Student: Which surface of the target does this nanobody cover?

The target is the Acinetobacter pyocin activator protein PrtN: MKDAKLNIADFLFMQFRTATPTLENVCAVYYPHLCKAKQLEKARKMEFPFICFRIDNSQKSHYLVDLLDLAFVLDNSYKKHYEDFKKINPLIPKSGFLA

The starting nanobody is: QVQLQESGGGLVQPGGSLRLSCAASGFTVSNQKMSWVRQAPGEGREWVSSIGPVRGRTYYDDSVKGRFTIARDNVKNTLYLLMDSLKSDDTAVYYCTTWMIDPVEFEDTEVWGQGTQVTVSS

Predicted complex (target, then binder):
């Protein structure tokens, strides 16, 4: 079986279907334990690893996330996790964790 | 190990200017969303400004727009906050911070510097 050749940005676009998903939709995937009130509090305080921004006051007040920024911070985290796994298990090939 | 260290704070008169620096080690500043957060005595933490990873789009709290500028120097691996037209309300300890996502644990790792004091007094 061939491995799928996707980068994280393409995967996120397939998942969220927009370049600017709502914070609520992002949190449903990556912070499933946060209630809406907590999500909004963290967004207002800028306590997420990504930028949260609003459409101006003349439109709507919900927060949006830039998909490309999200992809980049996720890519860094996955690379770090995989390198930590290789240090614990030196006999595993570089791609063996995900194969 | 990941570390952040702020400098450049001090005592300044209203209308004055300061430049804060945040030296980063253990990671590359341009690879993360970087933020400045401040805390006045007896108050909660208040977000001031952020700069996004790679493309470096900048965001500001309304209270500092037009007066403060966030910037970074990727060669020196340093974050800056250029503060102009300072007011007494800007008196606080200023921290540089970043949050690193962990999608495996569904938790973020929070990284803070030690802070640098900015005092605006007549």
């Amino acid at each position: 079986m061939k491995d799928a050749k996707l980068n994280i940005a393409d995967f996120l676009f397939m998942q969220f279907r927009t370049a600017t998903p709502t914070l609520e939709n992002v949190c449903a995937v990556y912070y499933p334990h946060l209630c809406k009130a907590k999500q909004l509090e963290k967004a207002r305080k800028m306590e997420f690893p990504f930028i949260c921004f609003r459409i101006d006051n003349s439109q709507k007040s919900h927060y949006l996330v830039d998909l490309l920024d999200l992809a980049f911070v996720l890519d860094n985290s996955y690379k770090k996790h995989y390198e930590d796994f290789k240090k614990i298990n030196p006999l595993i090939p570089k791609s063996g964790f995900l194969a | 190990q990941v570390q952040l260290q702020e400098s450049g704070g001090g005592l300044v008169q209203p209308g004055g200017s300061l430049r804060l620096s945040c030296a980063a080690s253990g990671f590359t500043v341009s690879n993360q969303k970087m933020s400045w957060v401040r805390q006045a005595p007896g108050e909660g933490r208040e977000w001031v400004s952020s700069i996004g990873p790679v493309r470096g789009r900048t965001y500001y709290d309304d209270s500092v727009k037009g007066r403060f500028t966030i910037a970074r120097d990727n060669v020196k691996n340093t974050l800056y906050l250029l503060m102009d037209s300072l007011k007494s309300d800007d008196t606080a300890v200023y921290y540089c911070t970043t949050w690193m996502i962990d999608p495996v644990e569904f938790e973020d790792t929070e990284v803070w510097g030690q802070g640098t004091q900015v005092t605006v007094s007549s």

Tutor: It covers a largely hydrophobic patch of helices and loops, including PrtN's loop from Met46 to Ile51 and the stretch from Asp66 to His81. Numbering is sequential along each chain, not by an antibody scheme. All the structures and binding effects we discuss are computed, not measured. Each mutant is compared with the template, the best design so far.

Student: What does R55V do? In CDR2, Arg55 forms salt bridges with the target's Asp66 and Asp69 and lies against Leu68.

Tutor: The mutant is predicted to bind more weakly. No reliable pose emerges, but losing a positive charge beside two aspartates is a plausible cause.

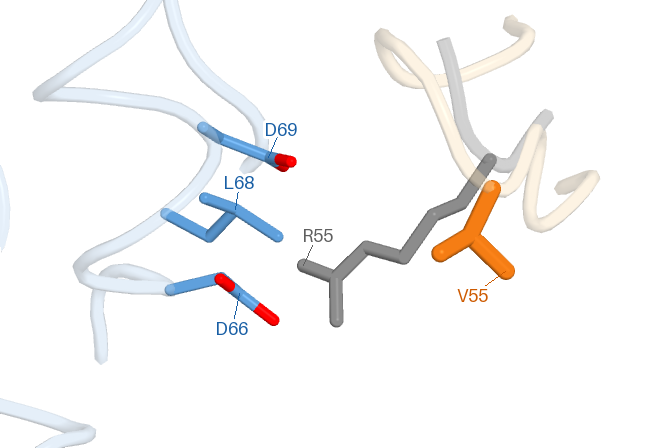
R55V near Asp66, Leu68 and Asp69, with the old side chain gray, the new one orange and target residues blue. Each close-up shows one of several predicted models, with close polar atoms joined by dashes; the text goes by what most predictions agree on, which may be fewer bonds.

Student: And G52W? Gly52, also in CDR2, only grazes the target's Ile51.

Tutor: Weaker binding is predicted. The geometry is uncertain, though tryptophan may be too bulky for this spot.

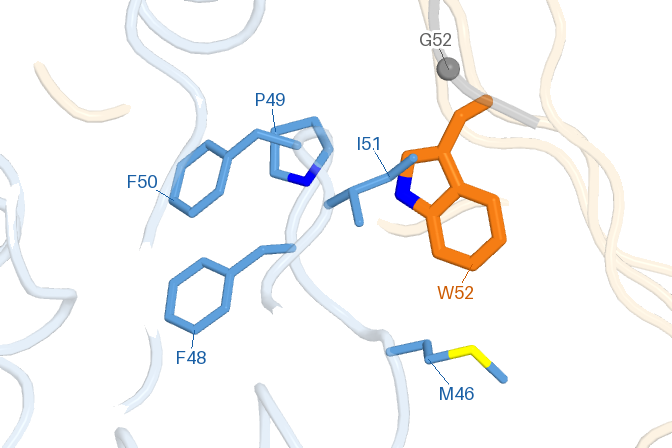
G52W beside the target's Met46 and Phe48 to Ile51.

Student: Tyr59 in CDR2 rests on that same Ile51. What about Y59D?

Tutor: It is predicted to bind more weakly. There is no dependable structure, but a short, charged aspartate probably covers isoleucine poorly.

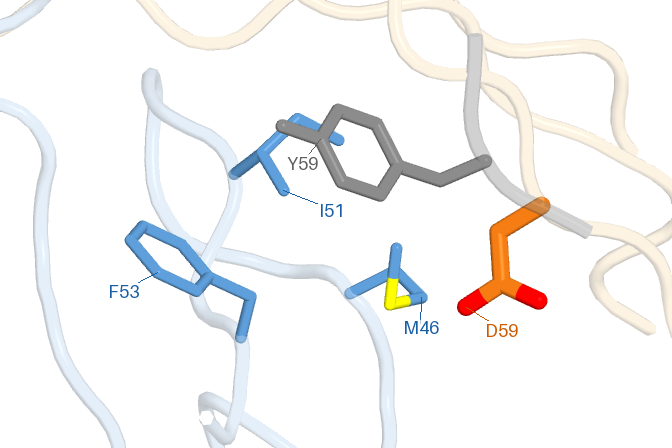
Y59D with the target's Met46, Ile51 and Phe53.

Student: What if R55E reverses the charge that pairs with the target's Asp66 and Asp69?

Tutor: This too is expected to bind more weakly. Its placement is unresolved; glutamate would presumably forfeit the salt bridges and might repel the aspartates.

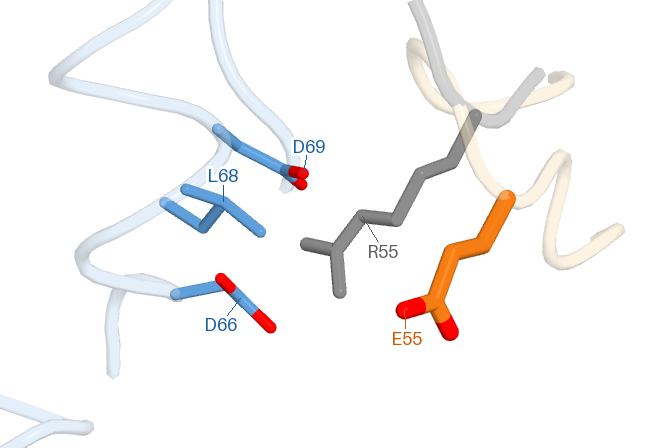
R55E with the target's Asp66, Leu68 and Asp69.

Student: In CDR3, Phe106 lies against the target's Tyr30 and Pro32. How does F106L fare?

Tutor: It is predicted to bind more tightly and becomes the template. Leucine only brushes PrtN's Tyr30, Pro32 and His33, so the contacts don't explain the gain.

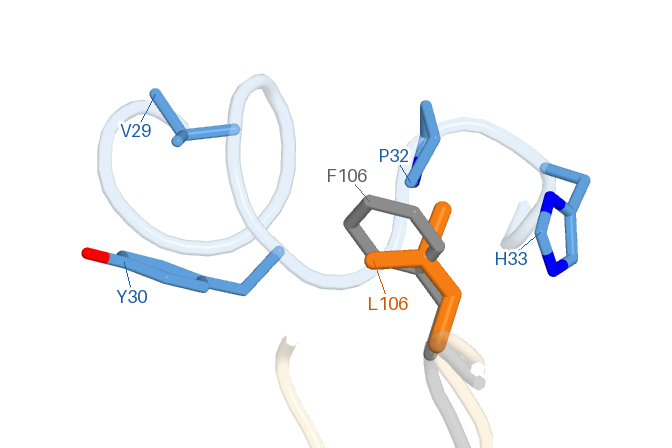
F106L with the target's Tyr30, Pro32 and His33.

Student: Nearby, Val104 contacts the target's His81. What does V104L do?

Tutor: The mutant is predicted to bind far more weakly, and it settles into no convincing pose. The site may need valine's compact shape.

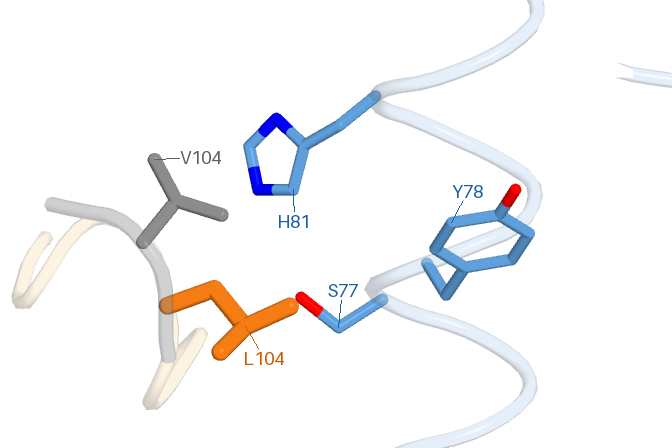
V104L with the target's Ser77, Tyr78 and His81.

Student: And Q32Y in CDR1, where glutamine scarcely reaches the target's Val73 and Asn76?

Tutor: Predicted binding is far tighter, so Q32Y joins F106L in the template. Tyrosine lies against PrtN's Asn76, and the binder's Ile101 picks up contact with the target's Tyr31. The ring may give the helix a broader, firmer surface to rest on.

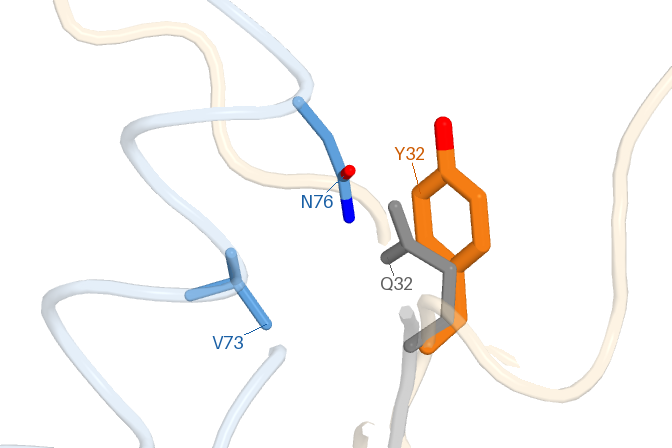
Q32Y with the target's Val73 and Asn76.

Student: Ser35 in CDR1 lightly touches the target's Met46. What about S35E?

Tutor: It is expected to bind much more weakly. Without a trustworthy pose, I can only infer that a longer, charged side chain fits badly beside methionine.

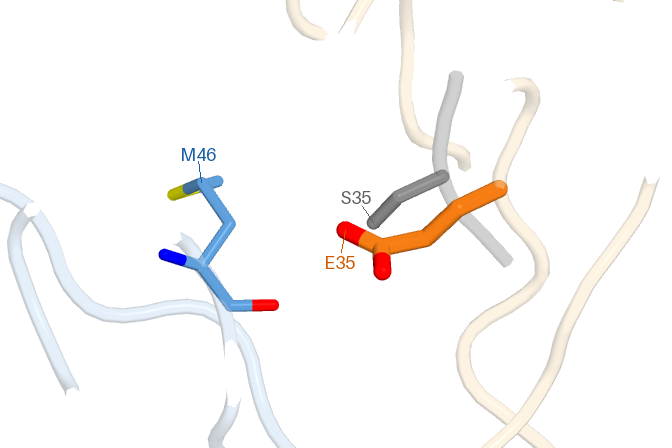
S35E with the target's Met46.

Student: Val104 still meets the target's His81. How does V104L do on the current template?

Tutor: Again it is predicted to bind far more weakly, with its position unresolved. The problem seems independent of the binder's residue 32.

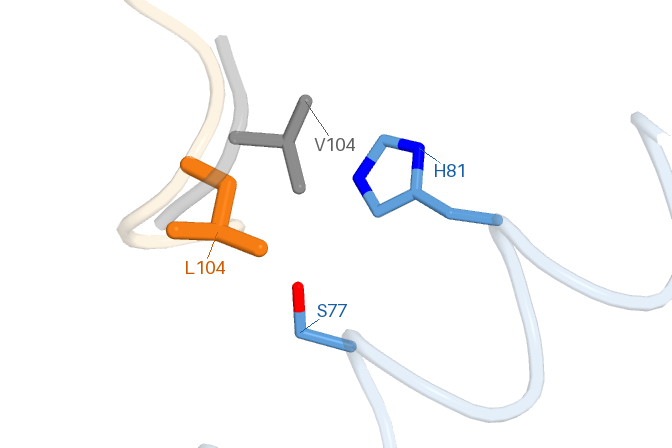
V104L with the target's Ser77 and His81.

Student: Trp99 in CDR3 covers the target's Glu47 and Pro49. What follows from W99T?

Tutor: Predicted binding weakens. Threonine hydrogen-bonds to the Glu47 backbone and touches Phe48 and Pro49, while the binder's Asp108 gains a salt bridge to PrtN's Lys42. However, the binder's Glu110 nears the like-charged Glu47, and its Ile101 and Pro103 lose some hydrophobic contacts. Tryptophan may help position the whole loop.

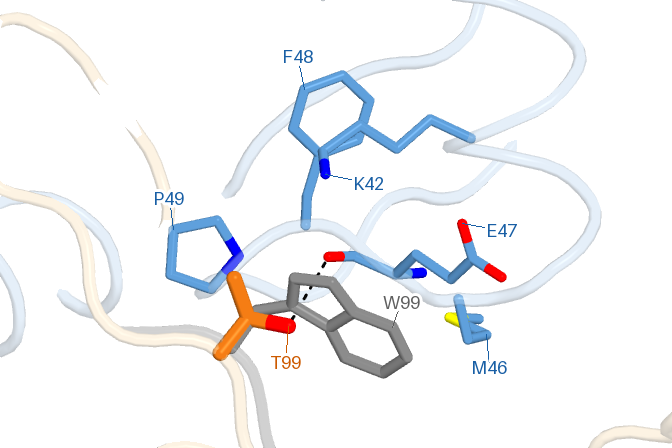
W99T with the target's Lys42, Glu47, Phe48 and Pro49.

Student: And Y59E, replacing the ring that sits on the target's Ile51?

Tutor: This mutant is predicted to bind more weakly, although glutamate reaches both Met46 and Ile51 on PrtN. Together with Y59D, it suggests that this greasy patch prefers a ring to an acid.

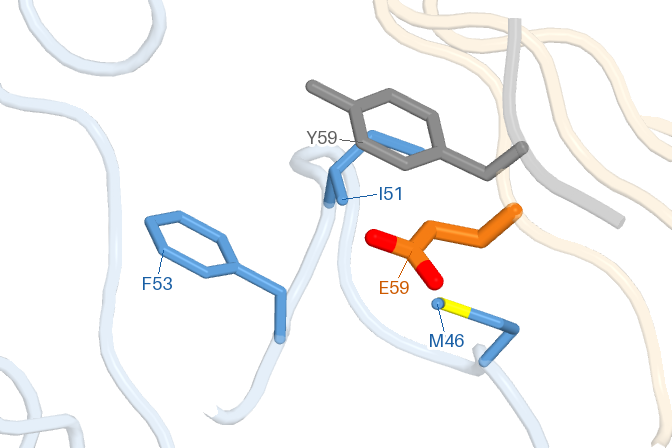
Y59E with the target's Met46, Ile51 and Phe53.

Student: Lys33 in CDR1 hydrogen-bonds to the target's backbone at Met46 and Phe48 and lies along Pro49, Phe50 and Ile51. What does K33S do?

Tutor: Much weaker binding is predicted. Serine bonds to the Pro49 backbone and touches Ile51, but both original hydrogen bonds go, as does the packing of the binder's Ile101 against PrtN's Tyr30 and Tyr31. Lysine's length probably lets it reach backbone carbonyls while its carbon chain lines the loop.

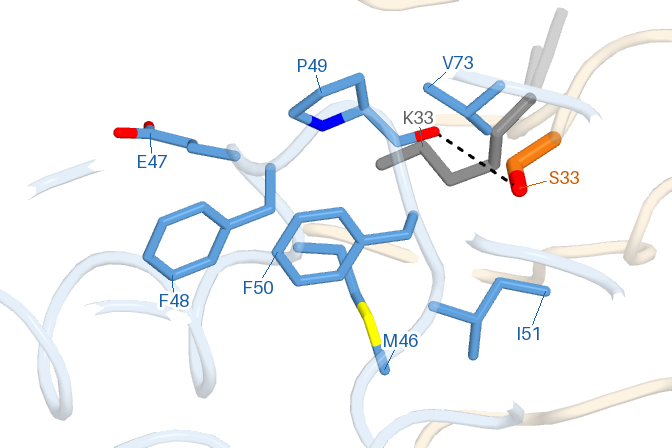
K33S with the target's Met46 to Ile51.

Student: What about V104Y, at the valine facing the target's His81?

Tutor: It is predicted to bind far more weakly. Tyrosine still meets His81, and the binder's Pro53 loses contact with PrtN's Val73. That hardly explains so large a drop, though leucine also pointed to a size limit.

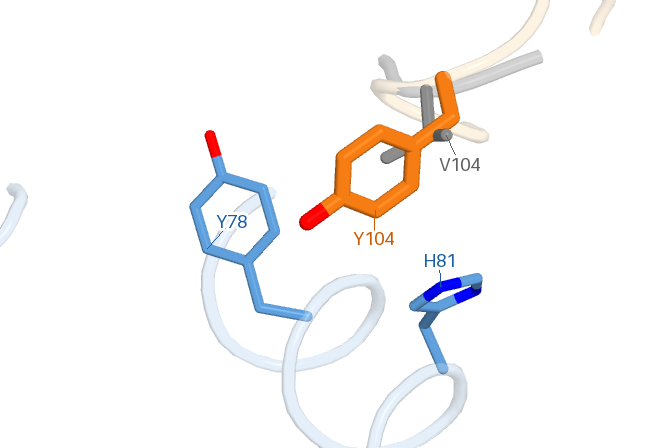
V104Y with the target's Tyr78 and His81.

Student: Ile101 in CDR3 sits among the target's Tyr30, Tyr31, Pro49, Val73 and Leu74, with a backbone hydrogen bond to Ser77. And I101F?

Tutor: The mutant is predicted to bind more tightly and is the new template. Phenylalanine contacts Tyr30, Tyr31, Leu74 and Ser77, without that hydrogen bond. Among other shifts, the binder's Met100 meets PrtN's Lys80 and its Asp108 pairs with Lys42, while its Asp102 loses a hydrogen bond to His81. An aromatic ring probably suits this tyrosine-lined site.

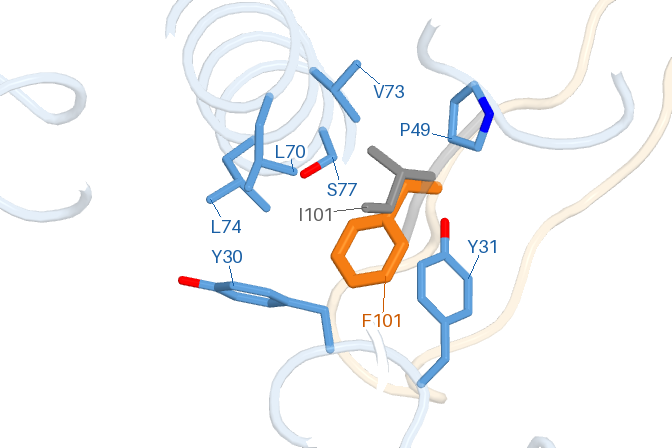
I101F with the target's Tyr30, Tyr31, Leu74 and Ser77.

Student: Gly52 still just skims the target's Ile51. How does G52I fare?

Tutor: Tighter binding is predicted, and the template takes it up. Isoleucine nestles against Ile51, perhaps filling a gap too small for tryptophan. The gain comes even though the binder's Pro53 leaves PrtN's Asp69, and its Arg55 loses the Asp66 salt bridge and Leu68 contact.

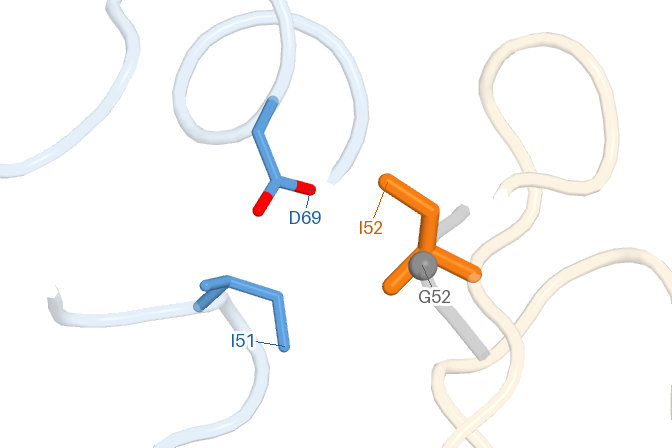
G52I with the target's Ile51 and Asp69.

Student: Asn31 in CDR1 makes a backbone hydrogen bond to the target's Asn76. What about N31M?

Tutor: Predicted binding is essentially unchanged, so the template keeps asparagine. Methionine retains the bond and adds contact with PrtN's Phe72 and Asn76, while the binder's Lys33 loses touch with Phe50. These effects may cancel.

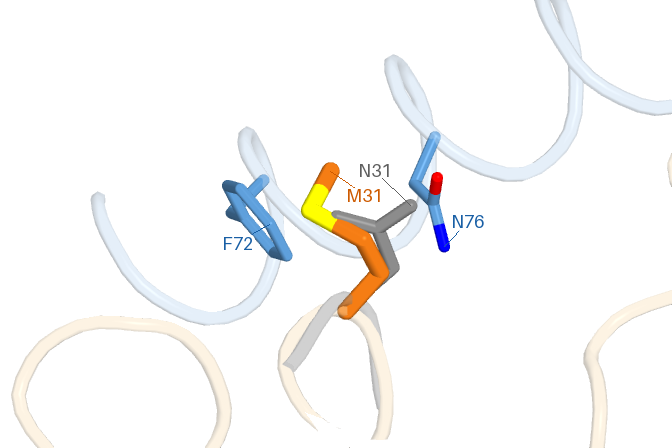
N31M with the target's Phe72 and Asn76.

Student: Which design is best overall?

Tutor: The one carrying Q32Y, G52I, I101F and F106L. It is predicted to bind far more tightly than the start, with a confidently modelled interface.

Its sequence is: QVQLQESGGGLVQPGGSLRLSCAASGFTVSNYKMSWVRQAPGEGREWVSSIIPVRGRTYYDDSVKGRFTIARDNVKNTLYLLMDSLKSDDTAVYYCTTWMFDPVELEDTEVWGQGTQVTVSS

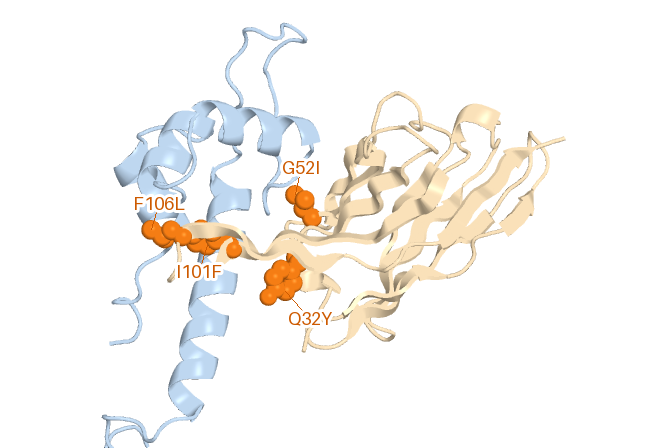
The final complex, with PrtN pale blue, the nanobody pale orange and the side chains changed from the start as orange spheres.

Student: So what does this target want from a binder?

Tutor: The predictions favor well-fitted hydrophobic and aromatic side chains around a few polar anchors. On the binder, that means long Lys33 bonding to the target's loop backbone, rings at Tyr32, Tyr59, Trp99 and Phe101, medium aliphatic residues at Ile52 and Leu106, and compact Val104. They disfavor acids at 35, 55 and 59, small polar replacements at 33 and 99, tryptophan at 52, and leucine or tyrosine at 104. Arginine is also preferred to valine at 55, although its contacts fade in the final design.